The target is a NADAR family protein from Burkholderiaceae.

Target sequence: MKQHGQYLAFFHDSDILSHWHRCEFTYMSLTFNHVEKFMMYAKANMFKDIETRDRILKTDTPMACKKLGRQVKGFDPAVWDKYKYRIILVGNREKYKQNPGLGRFLLDTDPNILVEGNPYDRIYGVGLHKDDPAIGDPANWRGENLCGRAIMEVREELKEGQQTHPGVFTHLLKKV

Starting minibinder: MDVNFTEDEQKDIVIDYEFLIANLEANPDIDYEKELRKVYGDNPPVLEKIEELVDYYRAERDQ

This is the structural model for those sequences.
């Protein structure tokens, strides 16, 4: 990771905060070994590409899962864009909830603003390498930083001690 | 049915449902209704609302 003022930039599987960081978590009785696999599985499942979905579940590395996700048949970017942030939020919650050492690490990043310094990703990252000092000014960002935003939301949930169940309806269920 | 979900909560229900269905396809002996009750409790108005949202999502996706 690289510090740029109040911004903490991360990139690749060597950084704990990356979707490519190897860790195990379960969701709805399925087991994932990184958030990238979770995201690509959800994509293939959403568009009913069952063959690609099942292949992703059996695929070990984030790079191979990402390549399979690019091959998802029936992909509709408008539908994917509607759900993609919630999908990565669910995956990151389970990652940090089920791996308390990683959860503590994430809590210890506060009050830094977390940035995926991926020069090739303008959706989940900022389109700048983690070592680029331009990261220190958000006016220079070329991407949405959805990964950084999602893990900062999870960091806030961990501070509050909230157990975000799959489905995020705890507040409604408590009222009942 | 007095339970109202935010747009984000509706999306989360859809995601949960899609993963449960995928798991049933891999593990067909799982009692789907029992798994829903673990997730959402034994609360018929909530479970009925979840089924409505899933049906709406399926119709939107299949168009």
């Amino acid at each position: 990771m690289k510090q740029h003022g109040q911004y903490l930039a991360f990139f690749h599987d060597s950084d704990i905060l990356s979707h490519w960081h190897r860790c195990e978590f379960t969701y709805m009785s399925l087991t994932f070994n990184h958030v990238e696999k979770f995201m690509m599985y959800a994509k293939a499942n959403m568009f009913k590409d069952i063959e690609t979905r099942d292949r992703i579940l059996k695929t070990d590395t984030p790079m191979a899962c990402k390549k399979l996700g690019r091959q998802v048949k029936g992909f509709d970017p408008a539908v994917w864009d509607k759900y993609k942030y919630r999908i990565i939020l669910v995956g990151n919650r389970e990652k940090y909830k089920q791996n308390p050492g990683l959860g503590r690490f994430l809590l210890d990043t506060d009050p830094n603003i977390l940035v995926e310094g991926n020069p090739y990703d303008r959706i989940y990252g900022v389109g700048l390498h983690k070592d680029d000092p331009a990261i220190g000014d958000p006016a220079n960002w070329r991407g949405e930083n959805l990964c950084g935003r999602a893990i900062m939301e999870v960091r806030e949930e961990l501070k509050e001690g909230q157990q975000t169940h799959p489905g995020v309806f705890t507040h409604l269920l408590k009222k009942v | 049915m007095d339970v109202n979900f935010t747009e984000d909560e509706q999306k989360d229900i859809v995601i949960d449902y899609e993963f449960l269905i995928a798991n049933l396809e891999a593990n067909p002996d799982i009692d789907y209704e029992k798994e829903l009750r673990k997730v959402y409790g034994d609360n018929p108005p909530v479970l009925e609302k979840i089924e409505e949202l899933v049906d709406y999502y399926r119709a939107e996706r299949d168009q």

All structures and binding outcomes here come from computational prediction, and none has been measured.

Step 1 mutates the binder's first helix with K11→Y and F19→V. Predicted affinity is lower than for the template, the best design so far, which here is the starting one. In the template, K11 lies against target K82, Y83 and R86 and hydrogen-bonds to the K82 backbone. F19 sits among target Y27, M28, F32, F38, Y41 and A42, a largely hydrophobic pocket that valine is probably too small to fill. The variant has no reliable pose, so its own contacts are unknown.

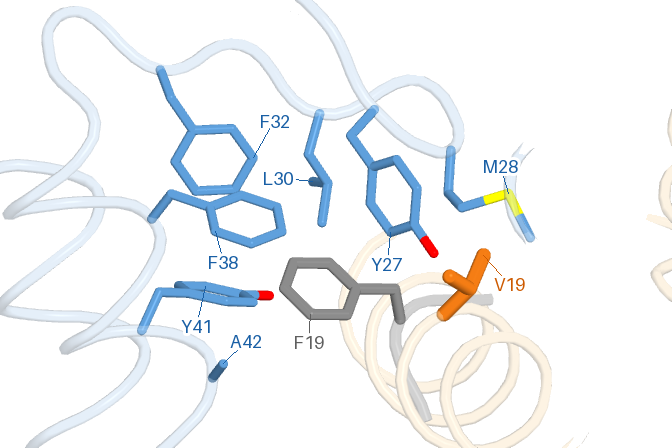
F19→V laid onto the template's pose near target Y27, F32 and F38, with the old side chain gray, the new one orange and target residues blue. Here and below, any dashes link polar atoms that lie close in one sampled model; the text goes by what most predictions agree on, which may be fewer bonds.

Step 2 tries K11→V and F19→I, a pair predicted to be deleterious. Again no binding mode is well defined. Isoleucine keeps position 19 hydrophobic but lacks the flat ring that suits aromatic neighbors, while valine at 11 cannot make lysine's hydrogen bond.

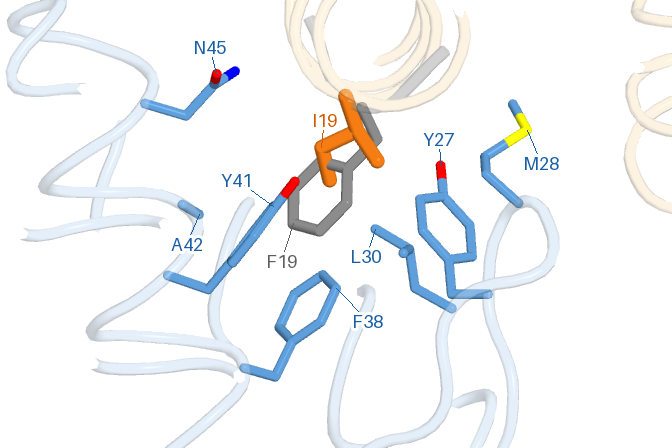
F19→I with target Y27, M28, F38 and Y41.

Step 3 combines F5→V, E9→I, E18→D and F19→M. Predicted affinity falls, and the binder's placement is uncertain. In the template, F5 touches target F169 and L172, E9 hydrogen-bonds to target H171, and E18 forms a salt bridge with target K48. The shorter aspartate may not reach that lysine, and flexible methionine may fit the pocket less snugly than a ring.

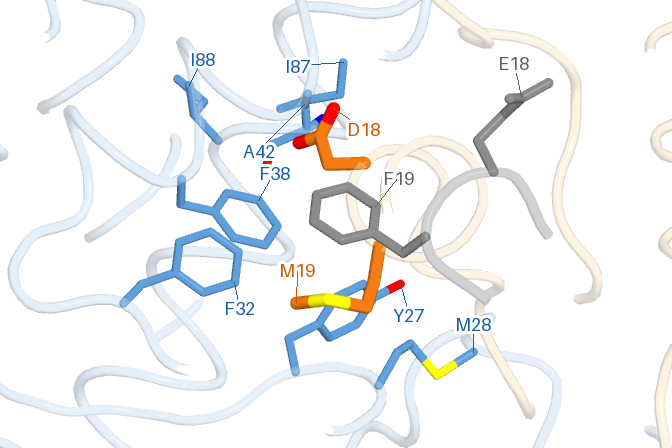
F19→M and E18→D laid onto the template's pose, with target Y27, F32 and F38.

Step 4 brings D8→T, E9→L, K11→R and L20→V, which together are predicted to be deleterious. Threonine cannot keep D8's salt bridge to target R86, nor leucine E9's hydrogen bond. L20 only grazes target M28. Without a dependable pose, the cost cannot be assigned to any one mutation.

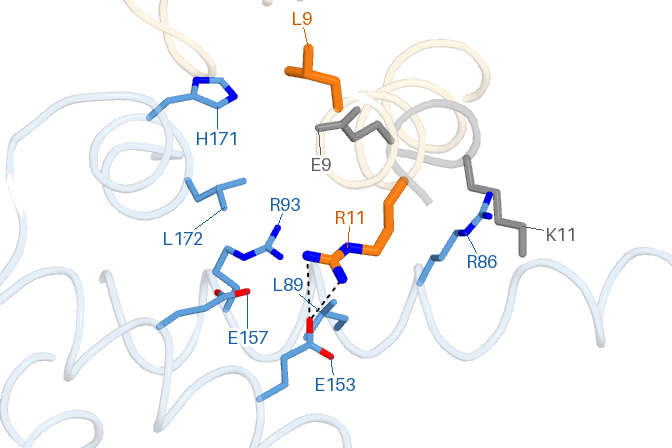
K11→R and E9→L with target R86, H171 and L172.

In step 5, I13→T and E18→N join E60→S and R61→K in the third helix. Predicted affinity is lower, with no settled pose. The template's I13 rests on target F169, and its E18 and E60 pair with target K48 and K82. Removing both acids plausibly hurts, especially as position 61 keeps a positive charge, which in the template lies close to target K48.

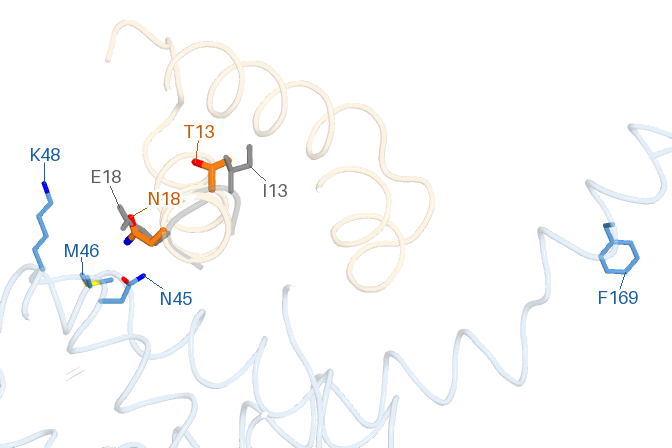
E18→N and I13→T with target N45, K48 and F169.

Step 6, with Q10→M, D12→H, F19→Y and V39→T, is predicted to be deleterious. The model cannot place the variant with confidence. Q10 has no steady contact to lose, but histidine removes the acid that pairs with target R86. Tyrosine and threonine add hydroxyls where the template offers nonpolar surface to the pocket and to target M28, and burying those groups could be costly.

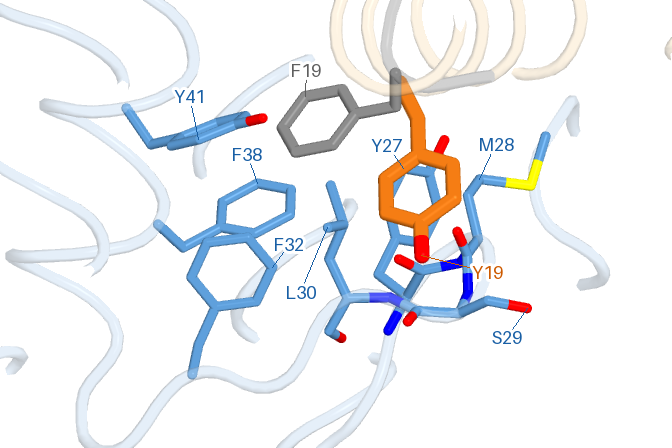
F19→Y laid onto the template's pose, with target Y27, F32, F38 and Y41.

Step 7 introduces N4→V, D16→N, E18→Q and F19→T. The result is lower predicted affinity and an unresolved pose. The template's N4 merely brushes target L172, while D16 hydrogen-bonds to target Y27. Likelier liabilities are the loss of E18's charge and a small, polar threonine in the hydrophobic pocket.

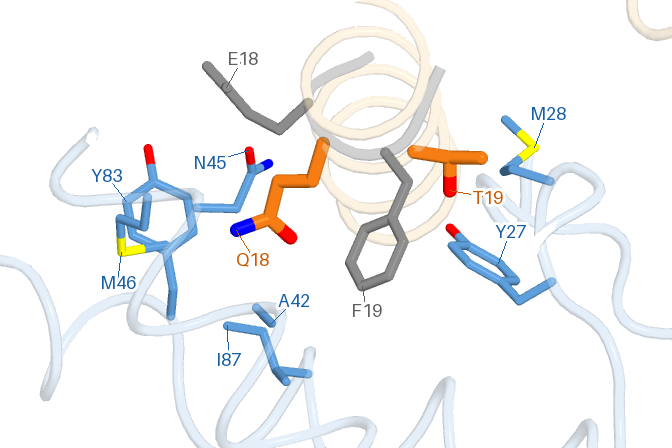
F19→T and E18→Q laid onto the template's pose, with target Y27, A42 and N45.

The mutations of step 8 are E9→P, Q10→F, I15→T and Y40→E. They are predicted to be deleterious, and no clear binding mode emerges. Proline may disrupt the first helix. Threonine and glutamate also put polar groups where I15 packs against target R86 and I87, and Y40 against target F169.

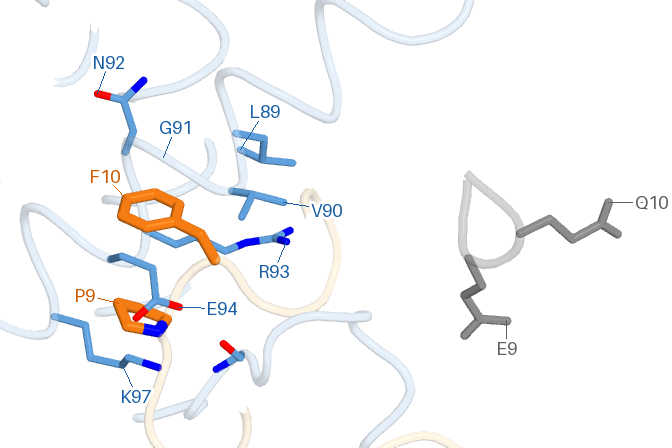
E9→P and Q10→F laid onto the template's pose, with target V90, R93 and E94.

Step 9 pairs D8→I with Y40→P, and predicted affinity drops. The pose is again uncertain. Isoleucine gives up a salt bridge to target R86, while proline removes the ring touching target F169 and may distort the second helix.

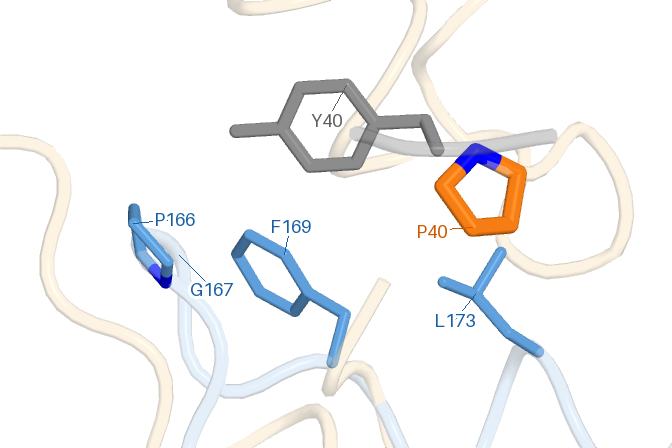
Y40→P laid onto the template's pose, with target P166 and F169.

In step 10, D12→M and I15→Y are predicted to be deleterious, leaving no trustworthy pose. Both original residues meet target R86, D12 through charge and I15 through packing. Methionine cannot form the salt bridge, and tyrosine may fit poorly in isoleucine's place.

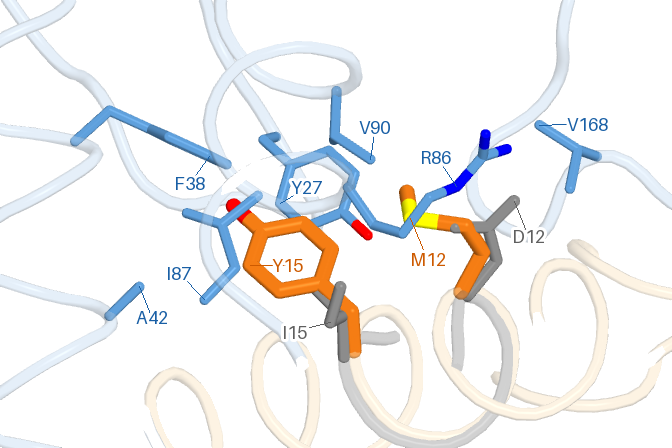
D12→M and I15→Y laid onto the template's pose, with target R86, I87 and V90.

Step 11 makes D8→N, D12→M, I15→M and V39→I. Predicted affinity is again lower, and the placement unreliable. Positions 15 and 39 stay hydrophobic, but both aspartates that pair with target R86 are gone, which is a plausible cause.

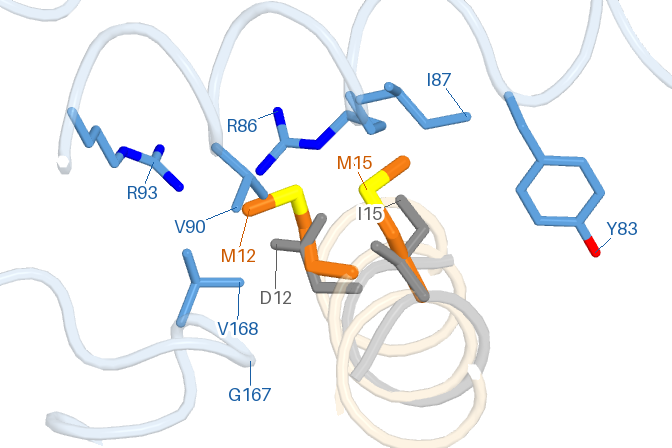
D12→M and I15→M laid onto the template's pose, with target Y83, R86 and I87.

Step 12 tests I13→L and F19→W, which are predicted to be deleterious. No pose is convincing. Leucine is a mild substitute for the isoleucine beside target F169, whereas tryptophan may be too bulky for the pocket. The results at 19 suggest a close match to phenylalanine's size and shape, though every replacement comes with other mutations. The starting design remains the template.

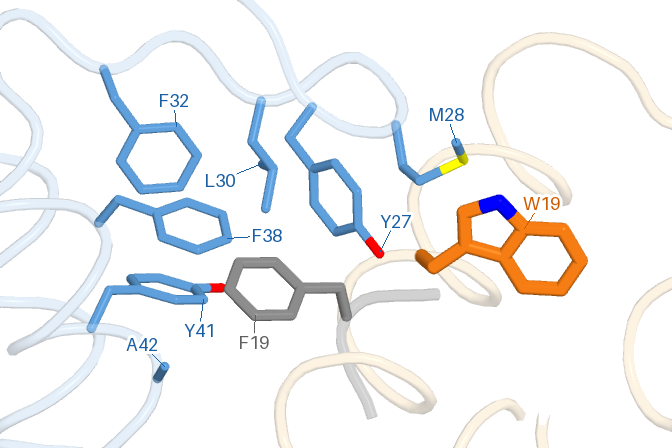
F19→W with target Y27, F32, F38 and Y41.

Step 13 combines D16→A in the first helix with V46→F in the third. The pair is predicted to be strongly beneficial and gives the new template. Alanine loses D16's hydrogen bond to target Y27 and only grazes that residue and M28. V46 brushes target L173, but F46 has no steady target contact.

The binder shifts, so that its E35 now lies against target M28 and S29 and hydrogen-bonds to the S29 backbone. Binder F5 loses contact with target L172, and binder V39 with target M28. Removing a charge from beside hydrophobic residues may allow a better fit, or F46 may adjust the packing of the binder's helices. Neither mutation is tested alone.

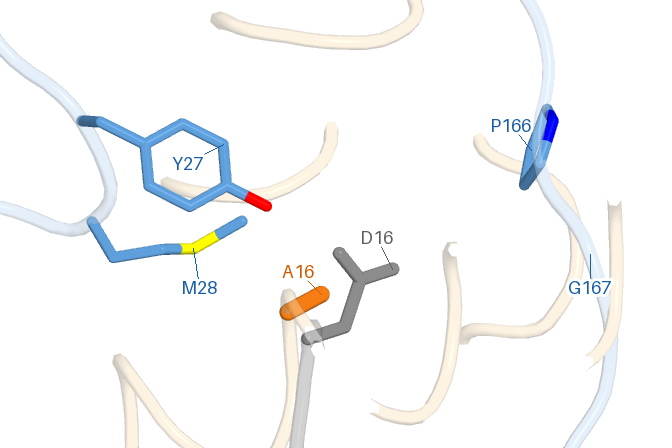
D16→A with target Y27 and M28.

Step 14 adds E9→Q, K11→I, I50→V and Y56→E. Predicted affinity is higher, and this variant becomes the template. Of these positions, only 11 steadily touches the target. Isoleucine loses lysine's hydrogen bond but still packs on target K82, Y83 and R86, and may benefit from carrying no positive charge beside two basic residues. Earlier uncharged replacements at 11 came with the loss of F19, which may have masked any such effect.

The pose shifts again, bringing binder L36 and V39 onto target M28 and V39 onto target E94. V39 gives up a backbone hydrogen bond to target K97. The gain belongs to the mutations as a group.

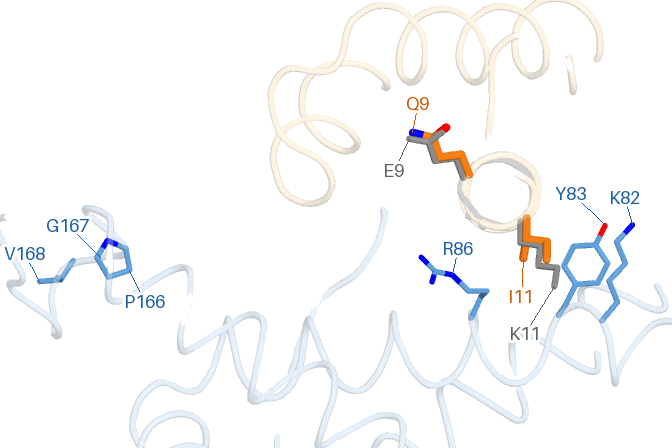
K11→I and E9→Q with target K82, Y83 and R86.

In step 15, N23→Y and V39→R make predicted affinity much lower, and the template is kept. N23 hydrogen-bonds to the target's M28 backbone and packs on its L30, whereas tyrosine rests on target S29 instead. V39 packs on target Y27, M28 and E94, but arginine makes only glancing contact with M28. As the binder moves, its I15 gains target Y83, while L20 and L36 leave target M28 and E35 loses its packing on target S29. The larger side chains seem to loosen the fit around this target loop.

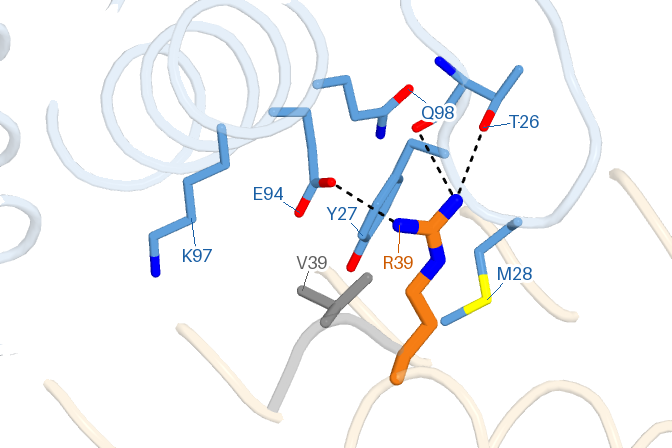
V39→R with target Y27, M28 and E94.

Step 16 pairs V39→R with Y40→V. This is predicted to be deleterious, so neither is carried forward. Here arginine forms a salt bridge with target E94, hydrogen-bonds to the target's T26 backbone and still packs on target Y27, though not on M28. Y40, which in this template packs on and hydrogen-bonds to target Y27, gives way to a valine with no steady contact. Binder E35 again loses its packing on target S29. The new polar bonds apparently do not repay these losses.

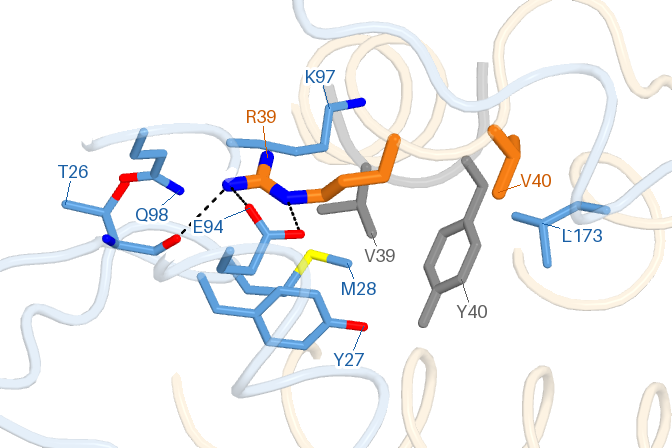
V39→R and Y40→V with target T26, Y27, M28 and E94.

Step 17 applies D8→S, A16→L, N23→S and K38→A. Predicted affinity is lower, and the template stands. S8 offers target R86 a hydrogen bond in place of a salt bridge. S23 preserves asparagine's contacts, and L16, like alanine, only skims target Y27 and M28. A38 loses the backbone hydrogen bond to target K97, which binder V39 takes up.

Binder I15 and A22 gain packing on target Y83 and Y41, respectively. However, V39 leaves target M28 and E94, and Y40 loses its hydrogen bond to target Y27. A weaker charge pairing and a looser second helix could both contribute.

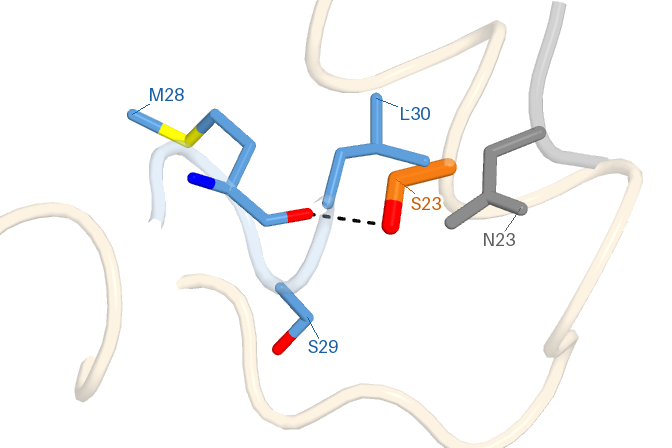
N23→S with target M28, S29 and L30.

The best design is that of step 14, with far higher predicted affinity than the start and a confidently modelled interface. It carries E9→Q, K11→I, D16→A, V46→F, I50→V and Y56→E.

Final sequence: MDVNFTEDQQIDIVIAYEFLIANLEANPDIDYEKELRKVYGDNPPFLEKVEELVDEYRAERDQ

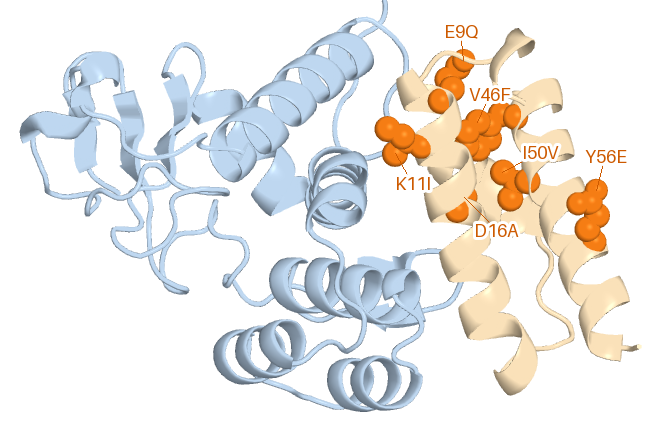
The final complex, with the target pale blue, the binder pale orange and side chains that differ from the start as orange spheres.

Since no mutation is tested alone, the preferences at single positions are inferences. On the binder's first helix, the predictions favor phenylalanine at 19 for the target's aromatic pocket, aspartates at 8 and 12 for target R86, and glutamate at 18 for target K48. Aliphatic I11, V14 and I15 cover the target's K82–I87 stretch, and alanine is accommodated at 16.

Around the target's Y27–L30 loop, the predictions favor hydrophobic L20, L36 and V39 against M28, a compact hydrogen-bonding residue at 23, E35 at S29 and tyrosine at 40 against Y27. Binder K38 adds a backbone hydrogen bond to target K97. They disfavor designs that replace F19, neutralize the paired acids, put proline in the contacting helices, or set bulky side chains at 23 and 39 at the expense of packing on target M28.